# Side-chain substitutions in a minibinder for a cyclic nucleotide-binding protein

The target was a cyclic nucleotide-binding domain-containing protein from Bacteria candidate phyla.

Target sequence: MLRRRINNKNKMIQILKNIPFFSTLSDQDLQVIAEKVTMEYYPASYTLFNEGDPGDIMYIIKTGSAEVVRNNAIVATLGAGDFFGEMALVSDEPRNATLKITAEMEVLTLKKEDFRHLLETNANIASMVSYEVVKRVNEND

Starting binder sequence: SREREEQLELQRQHLDFLQRFPRITPEEYAEIKAIGQAVVAEYPGLSENEQLEIQFRRAYALLKQ

Predicted structure:
């Protein structure tokens, strides 16, 4: 695993603007998030996490691809621009699938601790996350 | 200002909701989902975000009782 700090804040803000989860946030709010995000690199065939693992990181795919595996079956594939693990920012529930990287991946990471600090200091971020939580309740069968 | 005070209070409500949510019971979870269904039925002309805001307010009131 290779970790790099984000050195180009403006490039990171542009990446974040294109992610639906953050799409309603102001440039000022995105700046705060960009300060907390790190870039990570994972080779093909790496298993990022397993079903049942504790999780406290949200991932946003810049490049690469991954398979979502549940009960030994591929239930989804993810690519550039997709995100996963977002419920880790608001929930203590374990990972509900295994995430296997299929093509070499650059991924943005956001830790729950860092996001909790953002929630405590920004009303817009707090409301956006609360609405996403209730939306997930509506969608969950 | 009044707007600033309202934003701070809403932020506190959202934070309190987010802290409570991981510990809600299955019954509370089902009630929050039912609220969402009722809001959509009551306000079909509102945007999704407006419906979610109403659902949030009612869900939070439920959890505070």
């Amino acid at each position: 695993m290779l970790r790099r700090r984000i050195n180009n804040k403006n490039k990171m803000i542009q990446i974040l603007k294109n992610i639906p989860f953050f799409s309603t946030l102001s440039d000022q709010d995105l700046q705060v998030i960009a300060e907390k995000v790190t870039m990570e690199y994972y080779p093909a065939s790496y298993t990022l996490f397993n079903e049942g693992d504790p999780g406290d990181i949200m991932y946003i795919i810049k490049t690469g691809s991954a398979e979502v595996v549940r009960n030994n079956a591929i239930v989804a594939t993810l690519g550039a621009g997709d995100f996963f693990g977002e419920m880790a920012l608001v929930s203590d529930e374990p990972r509900n699938a295994t995430l296997k990287i299929t093509a070499e991946m650059e991924v943005l990471t956001l830790k729950k601790e860092d996001f909790r600090h953002l929630l405590e200091t920004n009303a817009n971020i707090a409301s956006m996350v609360s609405y996403e939580v209730v939306k997930r309740v509506n969608e969950n069968d | 200002s009044r707007e600033r005070e309202e934003q701070l209070e809403l932020q506190r409500q959202h934070l309190d909701f987010l802290q409570r949510f991981p510990r809600i019971t299955p019954e509370e979870y089902a009630e929050i989902k039912a609220i969402g269904q009722a809001v959509v039925a009551e306000y079909p002309g509102l945007s999704e975000n407006e419906q979610l805001e109403i659902q949030f307010r009612r869900a939070y009131a439920l959890l505070k009782q």

Every structure and every effect on binding described here came from computation, not from experiment.

## Around the target's Tyr131, Asn138 and Glu120

The first variant carried Glu53Met in the binder's third helix, where the glutamate had rested against the target's Tyr131. With this modification, predicted affinity rose. Met53 lay against the same tyrosine, and the binder's Phe17 gained a contact with the target's Ser130. A flexible, nonpolar side chain probably suited the aromatic ring better than a carboxylate did. Met53 was carried forward.

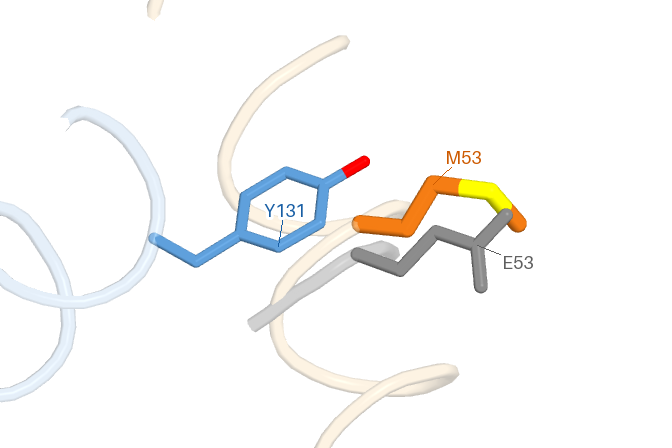
Glu53Met beside the target's Tyr131, with the old side chain in gray, the new one in orange and the target in blue. Dashes in these pictures mark polar contacts in a single prediction; the text follows the consensus of the predictions, so the two can differ.

Gln55Val replaced a third-helix glutamine that touched the target's Val134 and hydrogen-bonded to its Asn138. With valine swapped in, the design ended up a far weaker predicted binder than the best design so far, and was dropped. The complex could not be modelled reliably, so no new contacts could be read. Valine branches close to the backbone and fits helices poorly, which may have mattered more than the missing hydrogen bond.

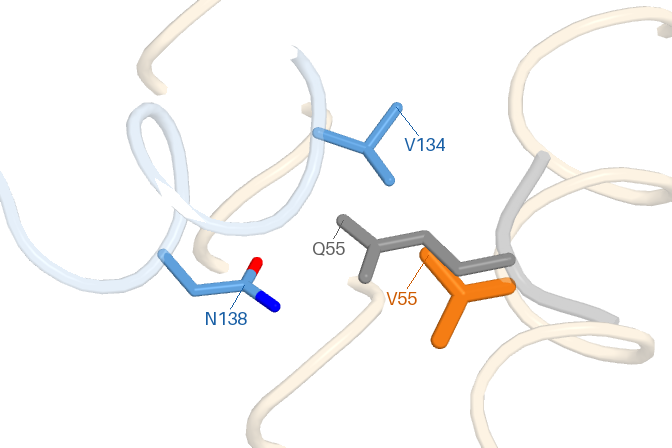
Gln55Val, laid onto the earlier design's pose, with the target's Val134 and Asn138.

In the first helix, Gln11Ala shortened a side chain that hydrogen-bonded to the target's backbone at Leu119 and Glu120 and touched its Ala123. In summary, the prediction was an improvement, and Ala11 was kept. The alanine sat against the target's Glu120 and Ala123, while the binder's Leu8 and Leu18 reached the target's Thr121 and Val133, respectively. The binder's Leu15 and Leu18 lost the target's Leu119, and its Lys33 lost a salt bridge to the target's Asp141. A small, helix-favoring residue may have let the helix settle in a way that outweighed those losses.

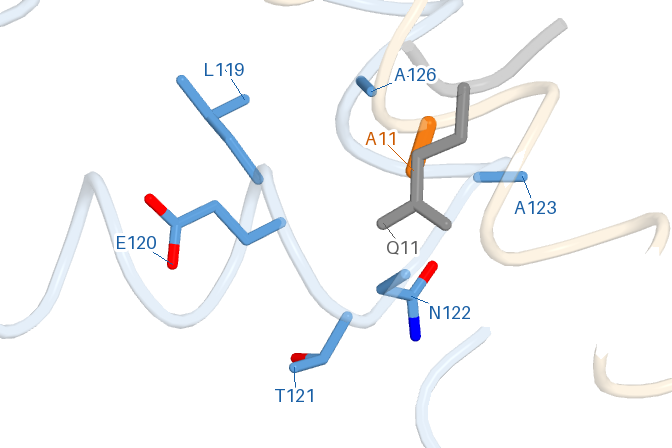
Gln11Ala with the target's Leu119 through Ala123, and Ala126.

## The binder's second helix

Tyr29Arg exchanged a tyrosine that leaned on the target's Val137 and hydrogen-bonded to its Asn140. Through this change, computed affinity held steady, and the variant was set aside. Arg29 kept the valine contact without the hydrogen bond, and the binder's Lys33 shifted from the target's Val137 to Asn138. Arginine's long hydrocarbon stem apparently stood in for the ring.

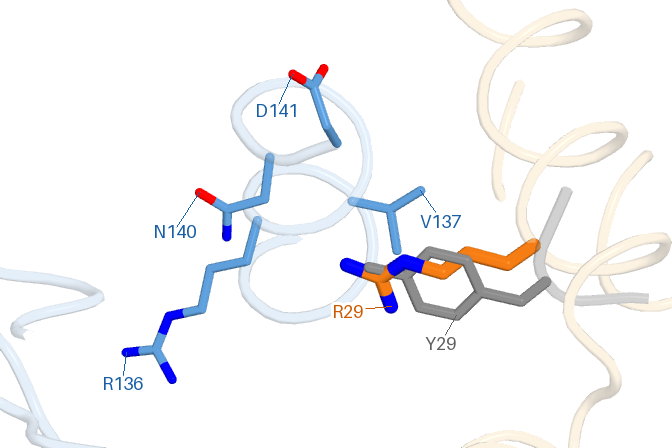
Tyr29Arg with the target's Arg136, Val137, Asn140 and Asp141.

Gln37Glu put a negative charge at a binder position that had no lasting contact with the target. Swapping it in left a design predicted to bind just like the best design so far, and it was not adopted. Glu37 also stayed clear of the target, which probably explained the result, although the binder's Leu8 did lose touch with the target's Thr121.

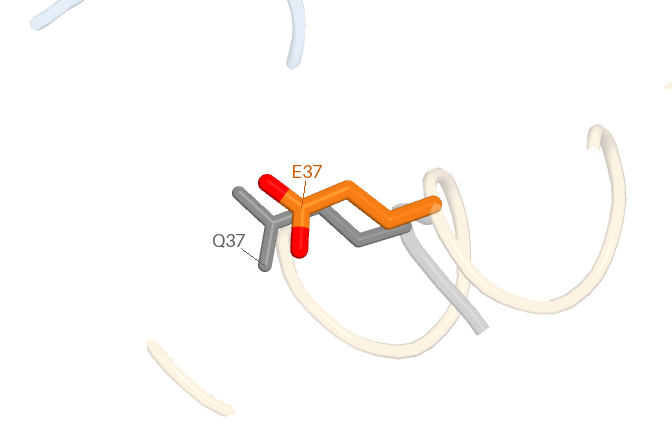
Gln37Glu, with no target residue near enough to be drawn.

## Along the target's helix from Ser130 to Val137

Phe56Leu removed a third-helix ring that lay against the target's Ser130 and Tyr131. The computed verdict was a setback, so Phe56 stayed. Leu56 touched both residues and the target's Val134 as well, but the binder's His14 lost the target's Tyr131, and its Glu48 lost a salt bridge to the target's Lys135. The broad, flat ring may have supported the neighboring contacts in a way leucine could not.

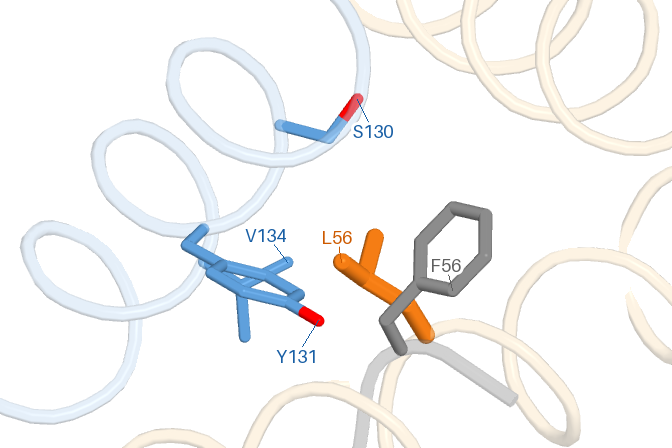
Phe56Leu with the target's Ser130, Tyr131 and Val134.

Phe21Tyr added a hydroxyl to a first-helix ring that contacted the target's Val133 and Val137. So modified, the binder fell in predicted affinity, and the substitution was discarded. Tyr21 kept both contacts, while the binder's Leu15 regained the target's Leu119 and its Leu8 lost the target's Thr121. A likely cost was fitting an extra polar group among nonpolar side chains.

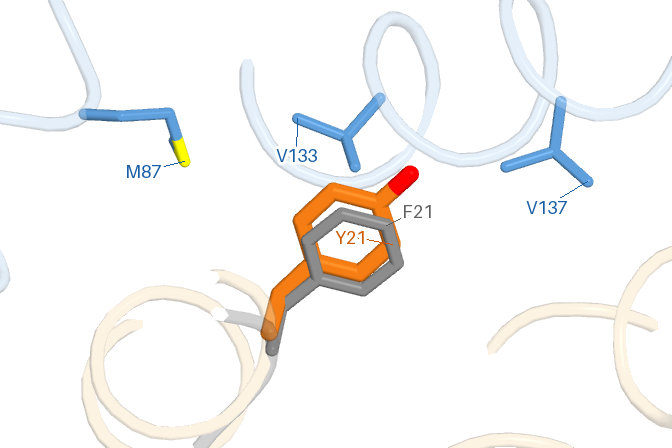
Phe21Tyr with the target's Met87, Val133 and Val137.

The next variant combined Pro22Ala with Tyr29Arg. The first-helix proline had touched the target's Met87 and Ser91, and the tyrosine had engaged its Val137 and Asn140. With both swapped in, the design ended up a stronger predicted binder, and both were carried forward.

Ala22 only grazed the proline's partners, and Arg29 held the target's Val137 while approaching the like charge of its Arg70. The binder's Leu18, Gln19 and Phe21 gained contacts with the target's Leu119, Val90 and Met87, respectively. Removing a proline may have relaxed the first helix against the target. Tyr29Arg alone had been neutral, but Pro22Ala was never tried alone, so the gain could have required both.

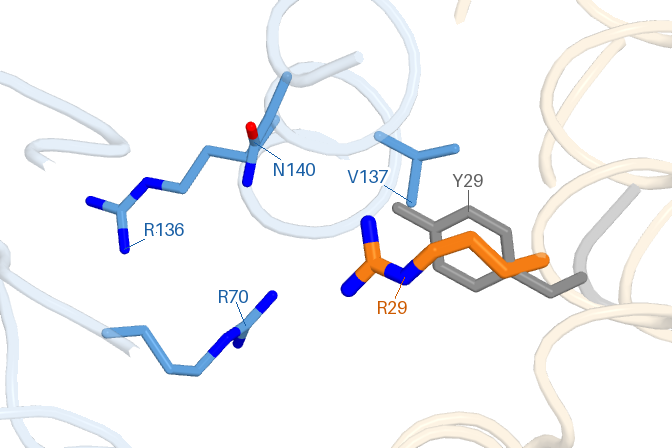
Tyr29Arg in the paired variant, with the target's Arg70, Arg136, Val137 and Asn140.

Phe21Met came together with Glu48Pro. The phenylalanine had contacted the target's Met87, Val133 and Val137, and the third-helix glutamate had lain against its Lys135 in a salt bridge. The pair amounted to a neutral change in predicted binding and was not kept. Met21 retained only the target's Val133, and Pro48 made no persistent contact. New contacts, including a hydrogen bond from the binder's Arg29 to the backbone of the target's Asp141, may have compensated, or the lost ones may have been worth little.

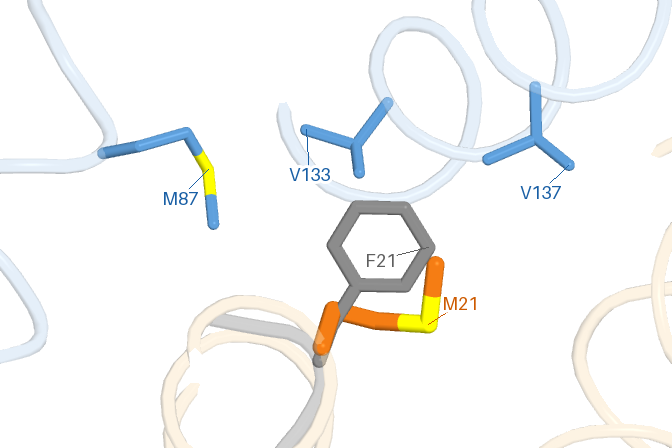
Phe21Met with the target's Met87, Val133 and Val137.

Phe21Val replaced the same ring, this time alongside Asn49Gln, which lengthened a side chain touching the target's Tyr131. Under these two modifications, modelled affinity stayed about level, and neither was retained. Val21 merely brushed the target's Met87 and Val133, as Gln49 did its Tyr131, while the binder's Arg4 gained a hydrogen bond to the backbone of the target's Thr121. Close packing at these two positions seemed dispensable.

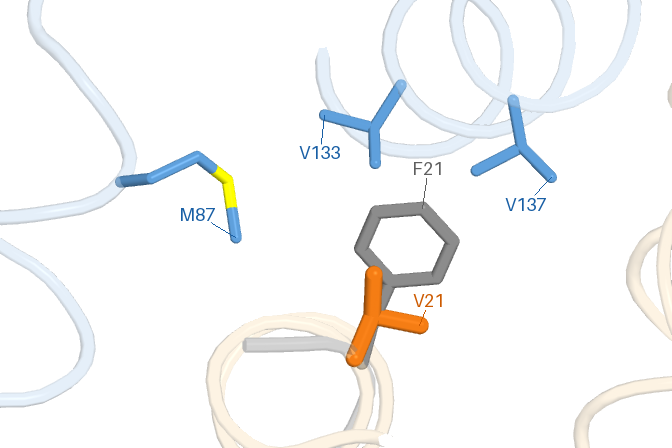
Phe21Val in the paired variant, with the target's Met87, Val133 and Val137.

## Beside the target's Val90 and Glu93

Arg23Trp replaced a first-helix arginine that formed a salt bridge with the target's Glu93. Swapping in tryptophan gave a weaker predicted binder, so Arg23 remained. Trp23 lay against the glutamate, and the binder's Gln19 lost its hydrogen bond to the backbone of the target's Val90. The binder's Arg29 no longer sat close to the target's Arg70, but any relief was insufficient. A bulky neutral ring was probably a poor replacement for a complementary charge.

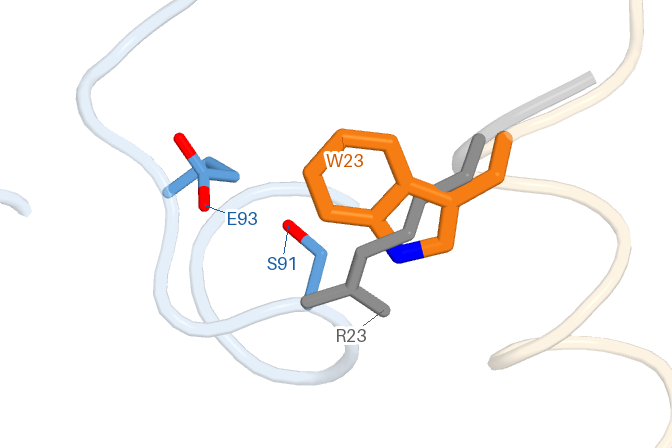
Arg23Trp with the target's Ser91 and Glu93.

Gln19Asp altered the glutamine that touched the target's Val90 and hydrogen-bonded to its backbone. In short, it was a predicted setback, and it was rejected. Asp19 formed a salt bridge with the target's Arg116 instead. The binder's Leu15 gained the target's Arg116 and Leu119, while its Leu18 lost the latter. Aspartate is shorter and lacks glutamine's hydrogen-bond donor, and the new charge pair apparently did not repay the lost contacts.

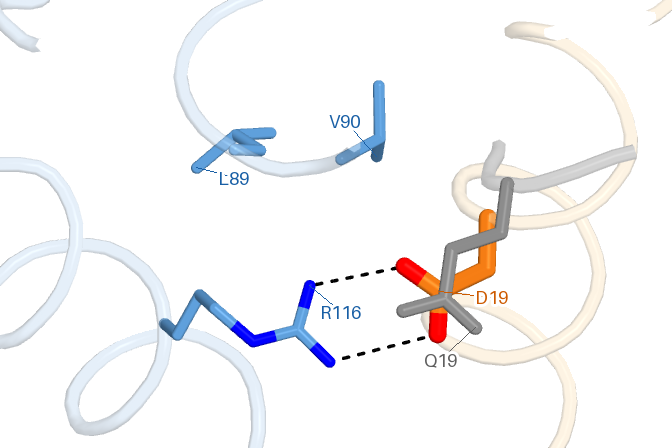
Gln19Asp with the target's Leu89, Val90 and Arg116.

## Across the target's surface from Leu119 to Asn138

Glu48Tyr and Gln55His changed the binder's salt-bridge partner for the target's Lys135 and its hydrogen-bond partner for the target's Asn138. With the binder modified at both sites, expected affinity held steady, and the pair was left behind. Tyr48 still touched the target's Lys135 and His55 its Val134, but both polar interactions disappeared. This suggested that neither was essential, though opposing effects could have cancelled.

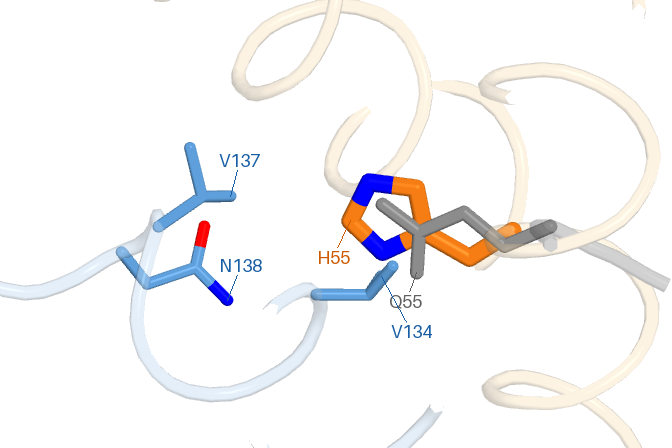
Gln55His with the target's Val134, Val137 and Asn138.

Leu18Arg replaced a first-helix leucine nestled among the target's Val90, Leu119, Val129 and Val133. Once arginine was swapped in, the design ended up a far weaker predicted binder, and Leu18 stayed. Arg18 made only glancing contact with the target's Leu119, Ala126, Val129 and Ser130. The binder's Ala11, His14 and Leu15 also lost the target's Ala123, Tyr131 and Glu120, respectively. The hydrophobic pocket probably could not accommodate a long, charged side chain, which loosened the neighboring turns of the helix.

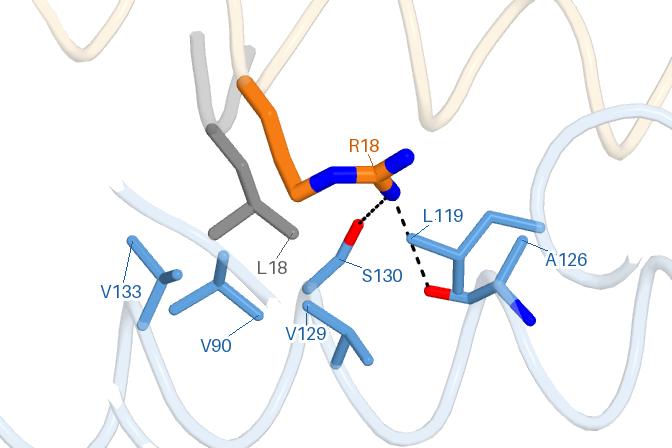
Leu18Arg with the target's Val90, Leu119, Ala126, Val129, Ser130 and Val133.

Leu52Val and Gln55Ser shortened a leucine that touched the target's Tyr131 and Lys135 and the glutamine beside its Val134 and Asn138. Taken together, they were a neutral change by prediction and were not adopted. Val52 kept the leucine's partners, Ser55 scarcely reached the glutamine's, and the binder's His14 gained a backbone hydrogen bond with the target's Ser130. Tolerance of serine implied that small size alone had not caused the earlier Gln55Val result.

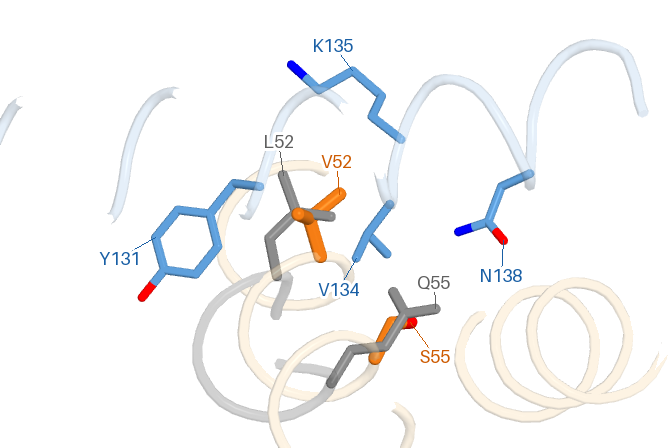
Leu52Val and Gln55Ser with the target's Tyr131, Val134, Lys135 and Asn138.

## Around the target's Val137

Lys33Phe replaced a second-helix lysine that lay along the target's Val137 and Asn138 and, in the best design so far, formed a salt bridge with its Asp141. Through this substitution, predicted affinity remained about the same, and Lys33 stayed. Phe33 preserved the packing without the salt bridge, so the charge pair may have contributed little, or the ring may have made up for it.

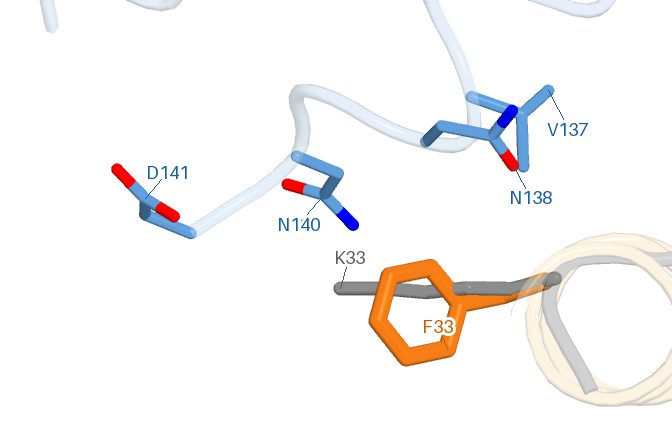
Lys33Phe with the target's Val137, Asn138, Asn140 and Asp141.

Gln55Arg again changed the glutamine that touched the target's Val134 and hydrogen-bonded to its Asn138. With arginine swapped in, the variant was expected to bind like the best design so far and was not kept. Arg55 touched that valine and hydrogen-bonded to its backbone, while the binder's Ala11 and His14 lost the target's Ala123 and Tyr131, respectively. The position appeared to accept varied polar side chains that lack valine's branching.

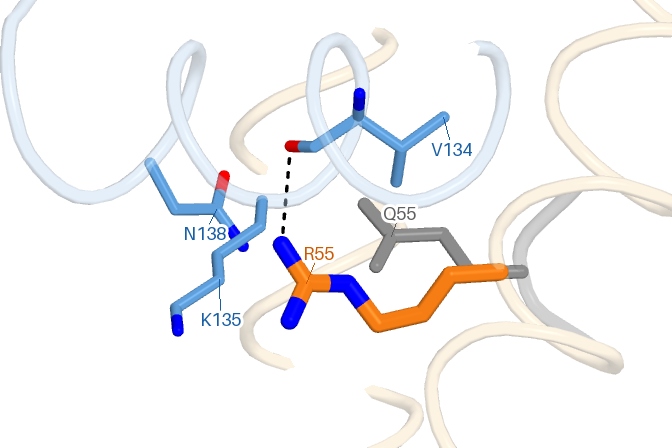
Gln55Arg with the target's Val134, Lys135 and Asn138.

Phe21Val was then made alone, removing the ring that contacted the target's Met87, Val133 and Val137. Its computed effect was neutral, and Phe21 remained. Val21 touched only the target's Val133. Together with the methionine and tyrosine variants, this suggested that nonpolar character mattered more here than an aromatic ring, although tyrosine had been tried on an earlier design.

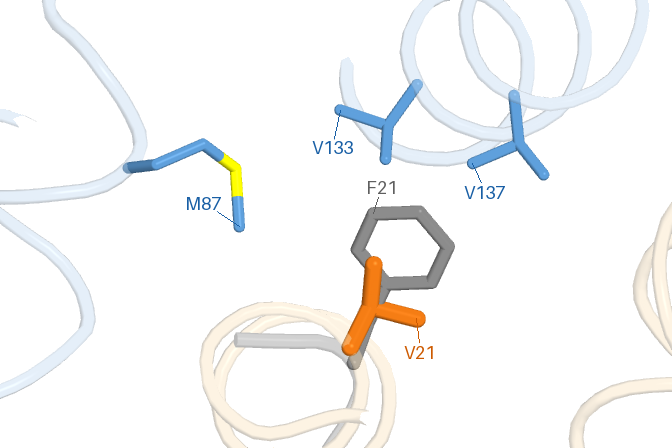
Phe21Val alone, with the target's Met87, Val133 and Val137.

## The interface as a whole

The best design overall carried Gln11Ala, Pro22Ala, Tyr29Arg and Glu53Met. It was predicted to bind far better than the starting design, with a confidently modelled interface.

Final binder sequence: SREREEQLELARQHLDFLQRFARITPEERAEIKAIGQAVVAEYPGLSENEQLMIQFRRAYALLKQ

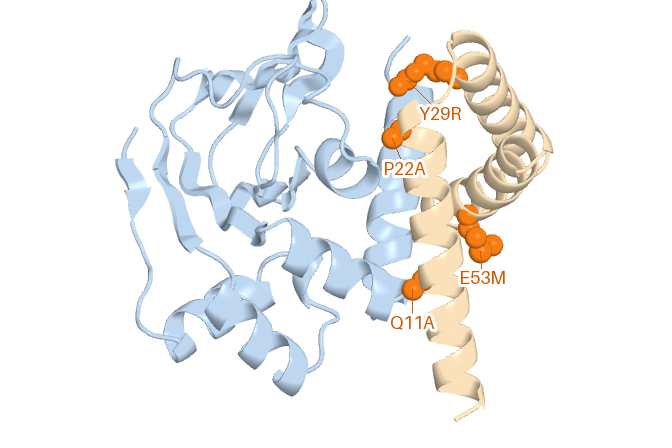
The whole final complex, with the target in pale blue, the binder in pale orange and the side chains that differ from the start as orange spheres.

The predictions favored a binder anchored by nonpolar packing. The binder's Leu18 filled the pocket formed by the target's Val90, Leu119, Val129 and Val133. Against the target's Tyr131, methionine was preferred to glutamate at binder position 53, and phenylalanine to leucine at 56. The binder's His14 and Phe17 also met the target around Ser130, but were never varied.

Around that core, the predictions favored a small residue at binder position 11, a glutamine at 19 to reach the backbone of the target's Val90, and an arginine at 23 opposite its Glu93. The binder's Ala22 and Arg29 were favored as a pair. Binder position 21 accepted smaller nonpolar residues and 55 several polar ones, while 33 and 37 tolerated the substitutions tried, as did 48, 49 and 52 within pairs.

The predictions argued most strongly against a charged arginine at binder position 18 and a branched valine at 55. They also disfavored tyrosine at 21, aspartate at 19 and tryptophan at 23.